# Shaping a nanobody against a PEGA domain-containing protein

The target is a PEGA domain-containing protein from Pseudomonadota; the sequence used here may represent just one domain.

Target sequence: MNKGVTLLLVTGAFIGSMLTEGCTQMPTEKQSVSDMRPQISFKADGNRAQSSRVIVDGLDMGVVSDFIDGKSAVRVLPGTHIVSVISDTGVLLTEKVYLGDGVSRSFIVK

The site consists mostly of strands, where hydrophobic Ile55, Leu59, Met61, Ile82, Ile86 and Val91 lie among charged Arg53, Asp60 and Lys96. A target loop contributes Asp57 and Gly58.

The binder is a 121-residue nanobody with three binding loops, CDR1, CDR2 and CDR3.

Starting sequence: EVQLVESGGGLVQPGGSLRLSCAASGFSLSSVLAIGWVRRAPGKGEELVAFIIIKHGITDYADSVKGRFTISADISKNTAYLQMNSLRVEDTAVYYCAKTDLWGRWSYDHWGQGTLVTVSS

Predicted complex (target, then binder):
């Protein structure tokens, strides 16, 4: 196997967004469809917390400052996840949480 | 050259145990974010059965193996392990070790060639 195999554990659930139903192809329904995947965001003060990495199920999603509550969110599959926030000096947060469709969860990072 | 080499697979009866090893070369395990064990059974997709965030020892397991499998890493031997206990026929698969780095893009980016585990009477 000369090419790397990429395992997408958390996100990329494009299947739920694929509109395979609708041989009638009703644009109104497609335009009203929203992503119902659970959302994770953060409230963080200070440079250390905001520059820390967001790790979901062992995968690096980006920096906390990219996912501030009210600005943006990490989208994950429904189910149980381990959400960690890891700074260069240690773990600021690690929680195991269940997240259902349509849920928005905000974590406080100190 | 970055390599991950799995070993320790084989034929075992239901209820038995195996320990898989994942030897890393070309990089230090201390430099990765996480090591995961992924299995692929015939006719099924890939399943992440366990992962460990190396620096902090944070681990989790798929529900199908929780309580039976234990992931660990020995930095001094540059090797990760998967201890598999109470094996069942449905655990039969090729087991791959994979790594992901800090700043990785939502994927494990290096994989070993796999080791076959067969659980059969």
């Amino acid at each position: 196997m000369n090419k790397g195999v990429t395992l997408l554990l958390v996100t990329g659930a494009f299947i739920g967004s694929m509109l395979t139903e609708g041989c009638t192809q009703m644009p109104t329904e497609k335009q009203s469809v929203s992503d119902m995947r659970p959302q994770i965001s953060f409230k963080a003060d200070g440079n250390r917390a905001q520059s820390s990495r967001v790790i979901v199920d062992g995968l690096d999603m980006g920096v906390v400052s990219d996912f501030i509550d009210g600005k943006s969110a990490v989208r994950v599959l429904p189910g149980t996840h381990i959400v960690s926030v890891i700074s260069d000096t240690g773990v600021l947060l690690t929680e195991k949480v269940y997240l259902g469709d349509g849920v928005s969860r905000s974590f406080i990072v100190k | 050259e970055v390599q991950l080499v799995e070993s320790g697979g084989g034929l075992v009866q239901p209820g038995g145990s195996l320990r898989l090893s994942c030897a890393a070369s070309g990089f230090s395990l201390s430099s990765v974010l996480a090591i995961g064990w992924v299995r692929r059974a015939p006719g099924k997709g890939e399943e992440l059965v366990a992962f460990i965030i190396i620096k902090h020892g944070i681990t989790d397991y798929a529900d199908s193996v929780k309580g039976r499998f234990t992931i660990s890493a020995d930095i001094s031997k540059n090797t990760a392990y998967l201890q598999m206990n109470s094996l069942r026929v449905e655990d039969t698969a090729v087991y791959y070790c994979a790594k992901t780095d800090l700043w990785g893009r939502w994927s494990y980016d290096h994989w070993g060639q796999g080791t076959l585990v067969t659980v059969s009477s």

Numbering runs sequentially along each chain, without an antibody scheme. Every structure and binding outcome here comes from computation, and none from measurement. Each round makes substitutions in the running best binder, initially the starting design, and is judged against it.

## Round 1: Leu33→Tyr

Problem: Might the Leu33→Tyr variant be expected to bind the target more poorly?

Solution: Yes, poorer binding is expected. Leu33 in CDR1 rests against target Ile55 and Asp60. A bulky phenol ring may fit badly there, but the variant has no reliable pose to confirm this. Leucine stays.

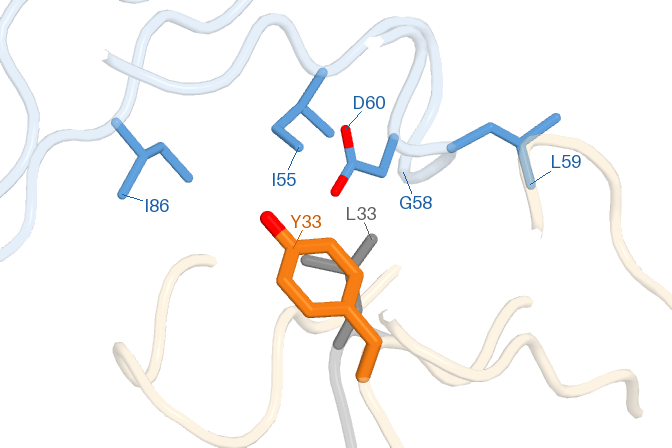
Leu33→Tyr near target Ile55, Asp60 and Ile86, with the old side chain gray, the new one orange and target residues blue. Here and below, any dashes link polar atoms that lie close in one sampled model; the text goes by what most predictions agree on, which may be fewer bonds.

## Round 2: Tyr108→Met

Problem: Is the Tyr108→Met variant predicted to bind more tightly than the running best?

Solution: No; predicted binding is weaker. Tyr108 in CDR3 lies against target Leu59. Methionine's placement is uncertain, but its flexible chain may cover that leucine less well than a ring. Tyrosine is kept.

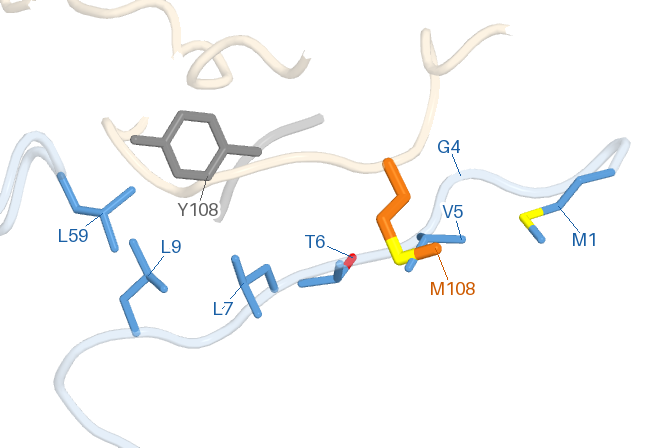
Tyr108→Met with target residues including Leu7 and Leu59.

## Round 3: Thr100→His

Problem: How would you characterise the predicted outcome of Thr100→His?

Solution: Impaired binding is predicted. Thr100 in CDR3 also meets target Leu59. The variant cannot be placed with confidence, so crowding by the larger imidazole is only a possible explanation. Threonine remains.

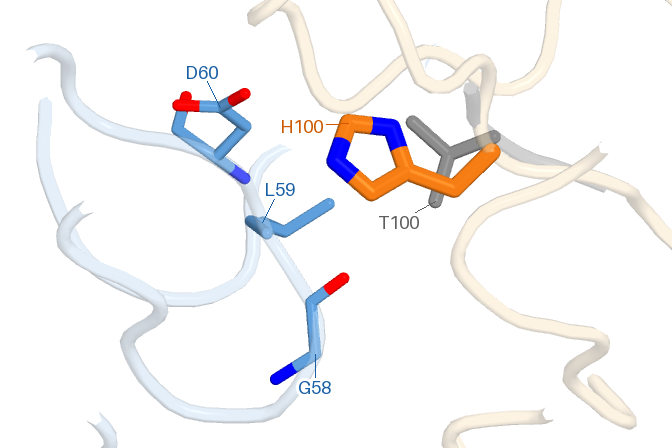
Thr100→His beside target Gly58, Leu59 and Asp60.

## Round 4: Phe51→Tyr

Problem: Is Phe51→Tyr modelled as affinity-enhancing, affinity-reducing or affinity-neutral?

Solution: It is modelled as affinity-reducing. Phe51 in CDR2 covers target Asp57 and Gly58. Tyrosine adds a hydroxyl that may be costly to bury, although its contacts are unresolved. Phenylalanine stays.

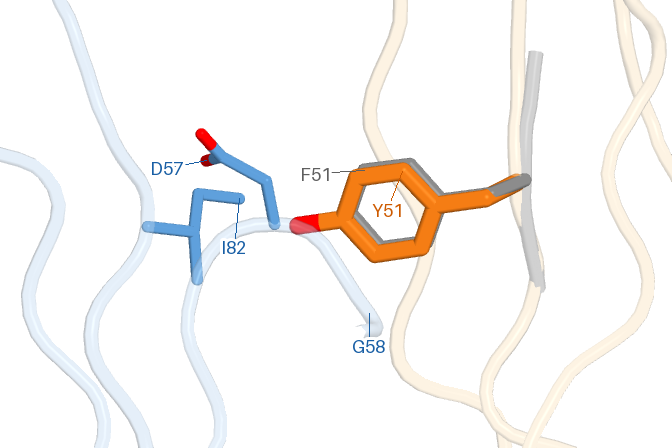
Phe51→Tyr with target Asp57, Gly58 and Ile82.

## Round 5: Thr100→Ala and Tyr108→Pro

Problem: Should Thr100→Ala with Tyr108→Pro help, hurt or be neutral?

Solution: The pair hurts predicted binding and is dropped. Both original CDR3 residues touch target Leu59. Alanine offers less surface, while proline removes the aromatic ring and constrains the backbone. No dependable pose emerges, and neither substitution can be blamed alone.

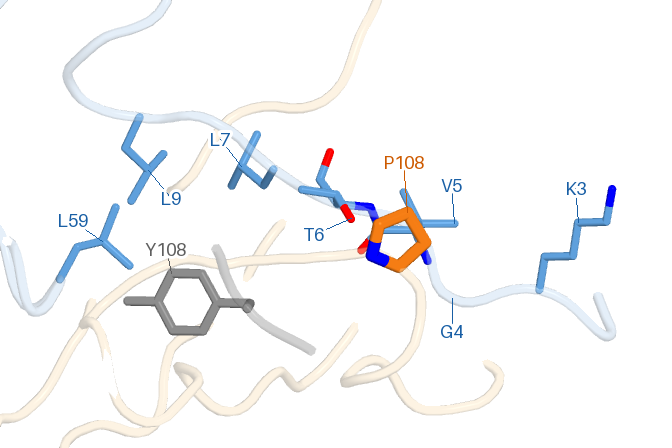
Tyr108→Pro with target residues including Leu7 and Leu59.

## Round 6: Leu33→Ile and Tyr108→Asp

Problem: Is computed binding worse or better with Leu33→Ile and Tyr108→Asp?

Solution: Computed binding is worse, so the starting design stands. Isoleucine moves the branch point of a side chain that meets target Ile55 and Asp60, and aspartate puts charge where a ring meets target Leu59. Either could be responsible, and the new contacts are uncertain.

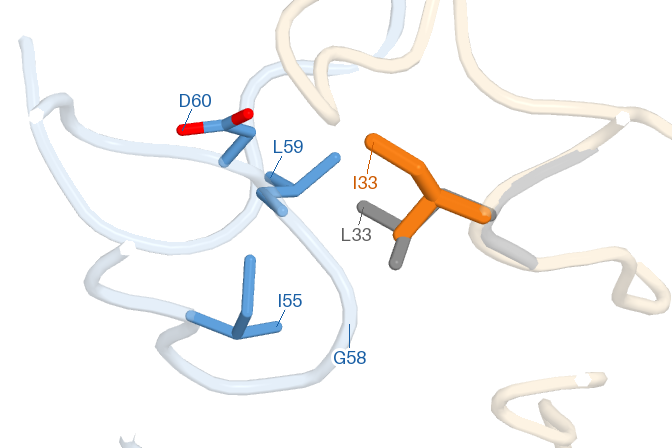
Leu33→Ile near target Ile55, Gly58, Leu59 and Asp60.

## Round 7: Trp106→Gly

Problem: Might the Trp106→Gly variant be expected to bind more poorly?

Solution: No; it is expected to bind far better, and becomes the running best. Trp106 in CDR3 leans on target Met61. Glycine gives up that contact, the pose shifts, and its backbone forms a hydrogen bond with the backbone of target Asp60. Removing the large indole plausibly lets the loop settle closer to this strand.

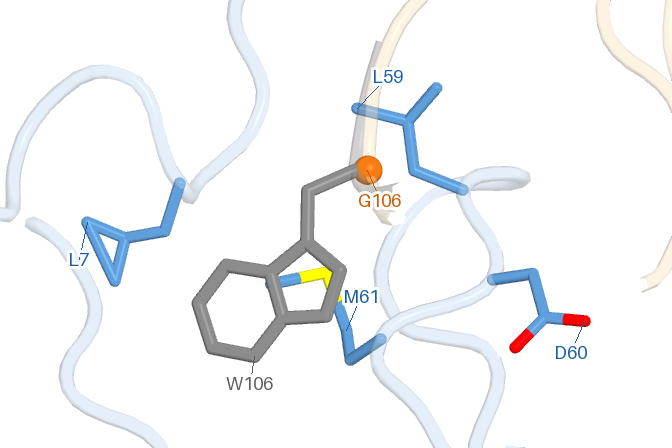
Trp106→Gly with target Leu7, Leu59, Asp60 and Met61.

## Round 8: Ile58→Met

Problem: Is the Ile58→Met variant predicted to bind more tightly than the running best?

Solution: No; predicted binding is much weaker. Ile58 in CDR2 contacts target Ile82, and methionine, in an altered pose, also reaches target Thr94 and Lys96. These added contacts do not explain the loss, though the longer chain may push the binder out of position. Isoleucine is retained.

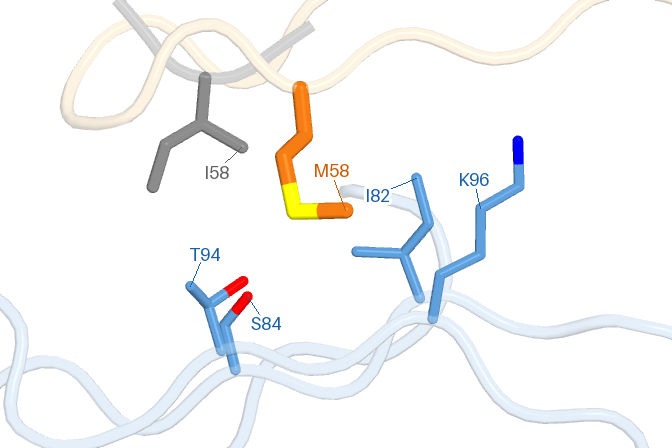
Ile58→Met near target Ile82, Ser84, Thr94 and Lys96.

## Round 9: His56→Tyr and Trp103→Gly

Problem: How would you characterise the predicted outcome of His56→Tyr with Trp103→Gly?

Solution: Improved binding is predicted, and both are carried forward. In CDR2, His56 touches target Val91, whereas tyrosine also covers target Ile86 as the pose adjusts. In CDR3, Gly103 loses tryptophan's contact with target Arg53 but keeps the backbone hydrogen bond to target Asp60. Broader hydrophobic coverage, reduced loop bulk or both could account for the gain.

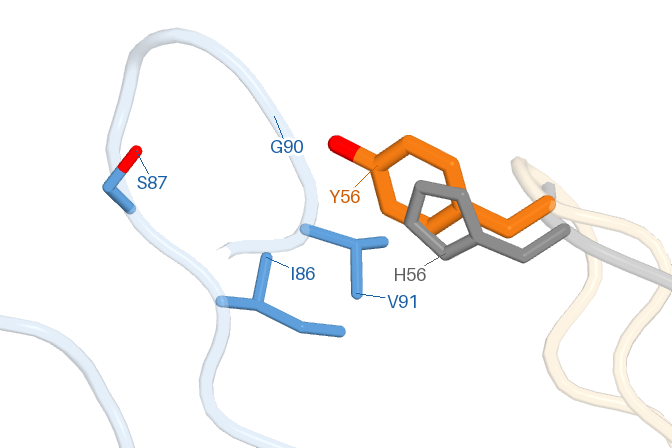
His56→Tyr with target Ile86, Ser87, Gly90 and Val91.

## Round 10: Gly106→Ala

Problem: Is Gly106→Ala modelled as affinity-enhancing, affinity-reducing or affinity-neutral?

Solution: It is modelled as roughly affinity-neutral, so glycine stays. The binder shifts, trading this residue's backbone hydrogen bond with target Asp60 for contact with target Met61. Since alanine does about as well, the earlier gain probably owes more to removing tryptophan's bulk than to that particular bond.

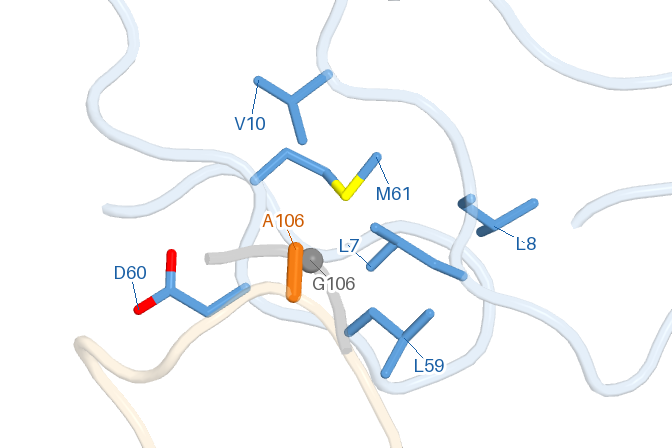
Gly106→Ala with target residues including Leu59, Asp60 and Met61.

## Round 11: Leu33→Phe

Problem: Should Leu33→Phe help, hurt or be neutral?

Solution: It hurts predicted binding badly. Phenylalanine keeps leucine's contact with target Ile55 but exchanges target Asp60 for Ile86. The pose moves, bringing binder Leu102 against target Asp60. Together with the tyrosine result, this suggests that aromatic rings are too bulky at position 33. Leucine remains.

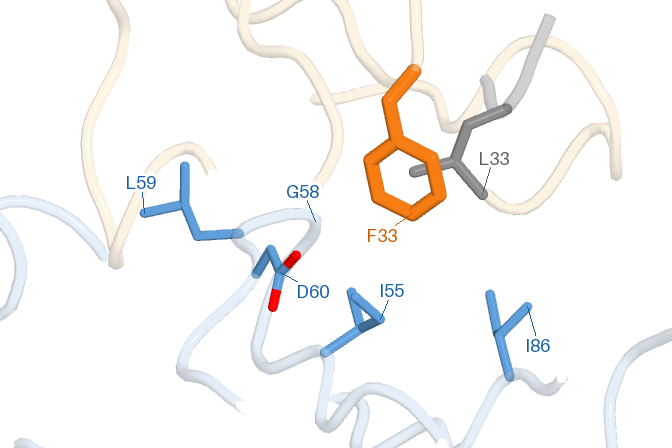
Leu33→Phe near target Ile55, Asp60 and Ile86.

## Round 12: Phe51→Lys

Problem: Is computed binding worse or better with Phe51→Lys?

Solution: Computed binding is far worse. In the running best, Phe51 spans target Asp57, Gly58 and Ile82. Lysine could in principle pair with the aspartate, but the variant yields no trustworthy pose. Losing a flat, nonpolar face is a likely cost, and phenylalanine is kept.

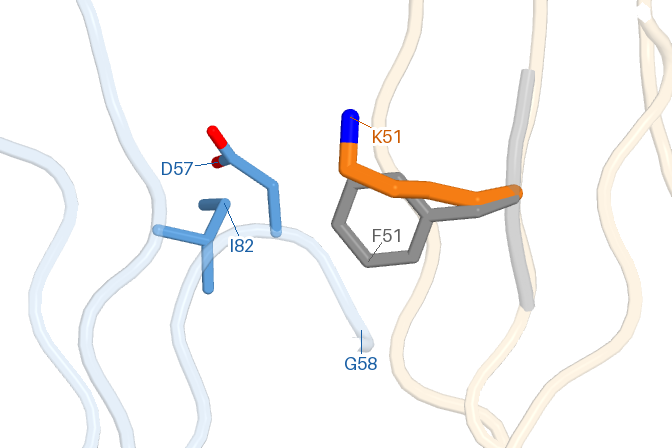
Phe51→Lys beside target Asp57, Gly58 and Ile82.

## Round 13: Asp101→Ser

Problem: Might the Asp101→Ser variant be expected to bind more poorly?

Solution: No; it is expected to bind better, and Ser101 joins the running best. The pose changes, yet this CDR3 residue only grazes target Asp60 before and after, so contacts leave the gain unexplained. Removing a negative charge near that aspartate may ease repulsion.

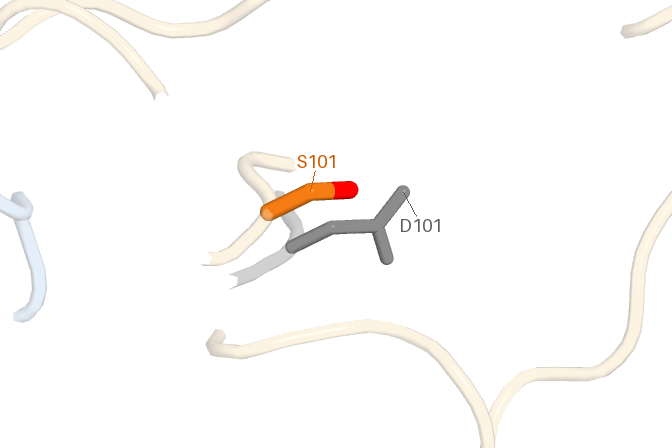
Asp101→Ser, with no target residue near enough to be drawn.

## Round 14: Gly104→Asn

Problem: Is the Gly104→Asn variant predicted to bind more tightly than the running best?

Solution: No, predicted binding is essentially unchanged. Either CDR3 residue makes only marginal contact with target Asp60. As the pose shifts, binder Arg105 meets target Gly62 and forms a salt bridge with target Asp66, but also nears the target's positive Arg53. Attraction and repulsion may cancel. Glycine stays.

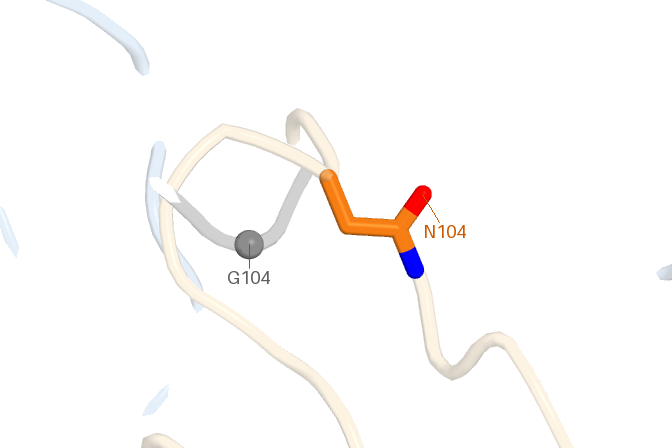
Gly104→Asn, with no target residue within drawing range.

## Round 15: Gly103→Glu

Problem: How would you characterise the predicted outcome of Gly103→Glu?

Solution: Binding is predicted to be about the same. In a shifted pose, glutamate preserves the backbone hydrogen bond to target Asp60 and adds contact with target Arg53. No salt bridge appears despite their opposite charges, which may be why the side chain adds little. Glycine is retained.

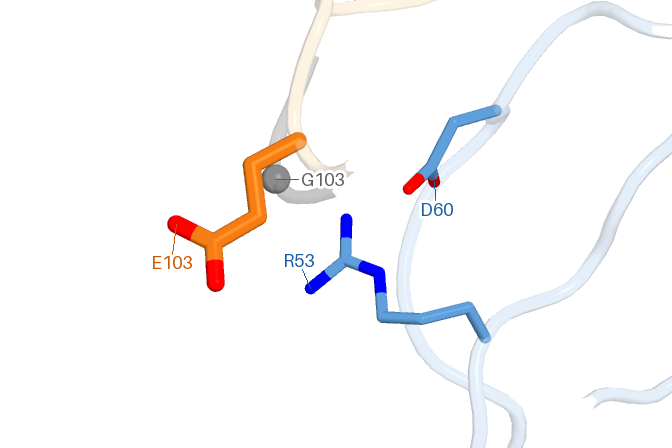
Gly103→Glu with target Arg53 and Asp60.

## Round 16: Leu102→Arg

Problem: Is Leu102→Arg modelled as affinity-enhancing, affinity-reducing or affinity-neutral?

Solution: It is modelled as about affinity-neutral. Both CDR3 side chains lie against target Arg53, and with the binder repositioned, arginine adds a salt bridge to target Asp88. The cost of shedding water, or of bringing two arginines together, may offset it. Leucine stays.

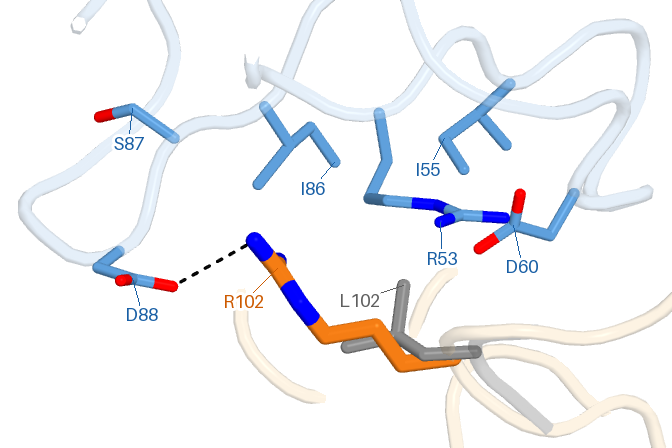
Leu102→Arg with target residues including Arg53, Ile55 and Asp88.

## Round 17: Phe51→Tyr

Problem: In the present running best, should Phe51→Tyr help, hurt or be neutral?

Solution: It greatly hurts predicted binding and is set aside. Tyrosine still covers target Asp57 and Gly58 but loses target Ile82, which binder Ile58 contacts in the rearranged pose. With only a hydroxyl added, the result suggests a snug site that tolerates polarity poorly, consistent with the lysine variant.

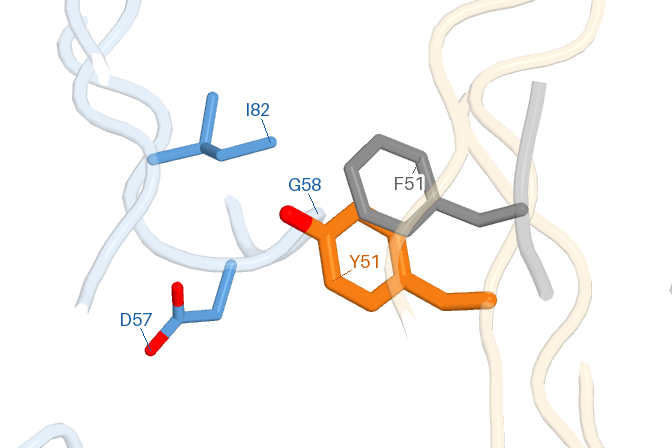
Phe51→Tyr near target Asp57, Gly58 and Ile82.

## Round 18: Tyr56→Phe and Ile58→Val

Problem: Is computed binding worse or better with Tyr56→Phe and Ile58→Val?

Solution: Computed binding is much worse, and neither is kept. Tyr56 now lies against target Ile86, Gly90 and Val91; phenylalanine keeps these and adds target Thr89 as the pose moves. Ile58 lightly brushes target Ile82, Ser84, Val91 and Thr94, and valine loses the touch on Ser84. Such small differences do not explain so large a drop, and the two substitutions cannot be separated.

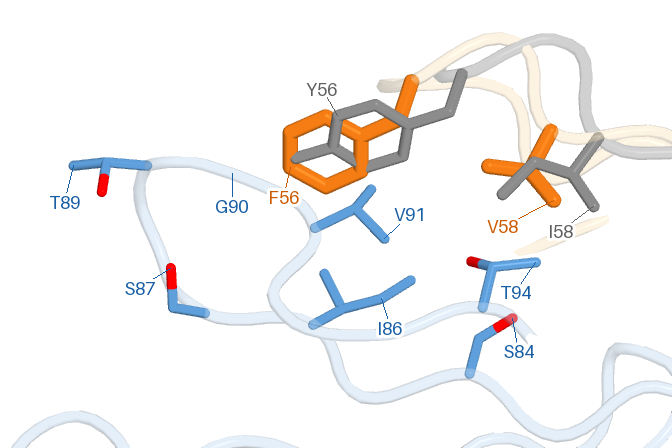
Tyr56→Phe and Ile58→Val with target residues including Ser84, Ile86, Thr89 and Val91.

## The overall best design

The best design comes from round 13 and carries His56→Tyr, Asp101→Ser, Trp103→Gly and Trp106→Gly. It is predicted to bind far better than the start, with a confidently modelled interface.

Final sequence: EVQLVESGGGLVQPGGSLRLSCAASGFSLSSVLAIGWVRRAPGKGEELVAFIIIKYGITDYADSVKGRFTISADISKNTAYLQMNSLRVEDTAVYYCAKTSLGGRGSYDHWGQGTLVTVSS

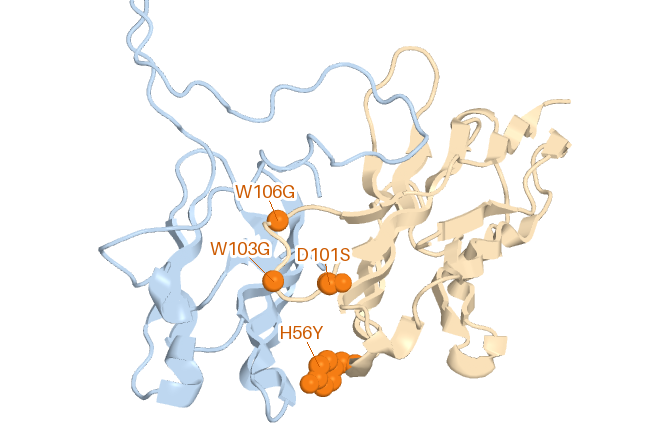
The whole final complex, with the target pale blue, the binder pale orange and side chains that differ from the start as orange spheres.

## What this target wants from a binder

The predictions favor closely fitted side chains around the target stretch from Ile55 to Asp60. Binder Leu33 meets target Ile55 and Asp60, binder Phe51 covers target Asp57, Gly58 and Ile82, and binder Thr100 and Tyr108 share target Leu59. The preferred pattern is aliphatic at 33, a nonpolar ring at 51, compact at 100 and aromatic at 108, although the last two are tested only in the starting design.

In CDR2, the predictions favor Tyr56 over target Ile86, Gly90 and Val91, together with isoleucine at binder position 58. Binder Asp60 forms a salt bridge with target Lys96, but its contribution is untested.

In CDR3, they favor glycine or alanine at 106 and neutral serine over aspartate at 101, with the loop backbone hydrogen-bonding to target Asp60. Binder positions 102 to 104 tolerate the polar replacements tried, without a predicted gain.

The binder changes to avoid are aromatic rings at 33, a hydroxyl or charge at 51, methionine at 58, trimming 56 and 58 together, and tryptophan's bulk at 106. At this site, extra contacts alone are a poor guide to predicted affinity.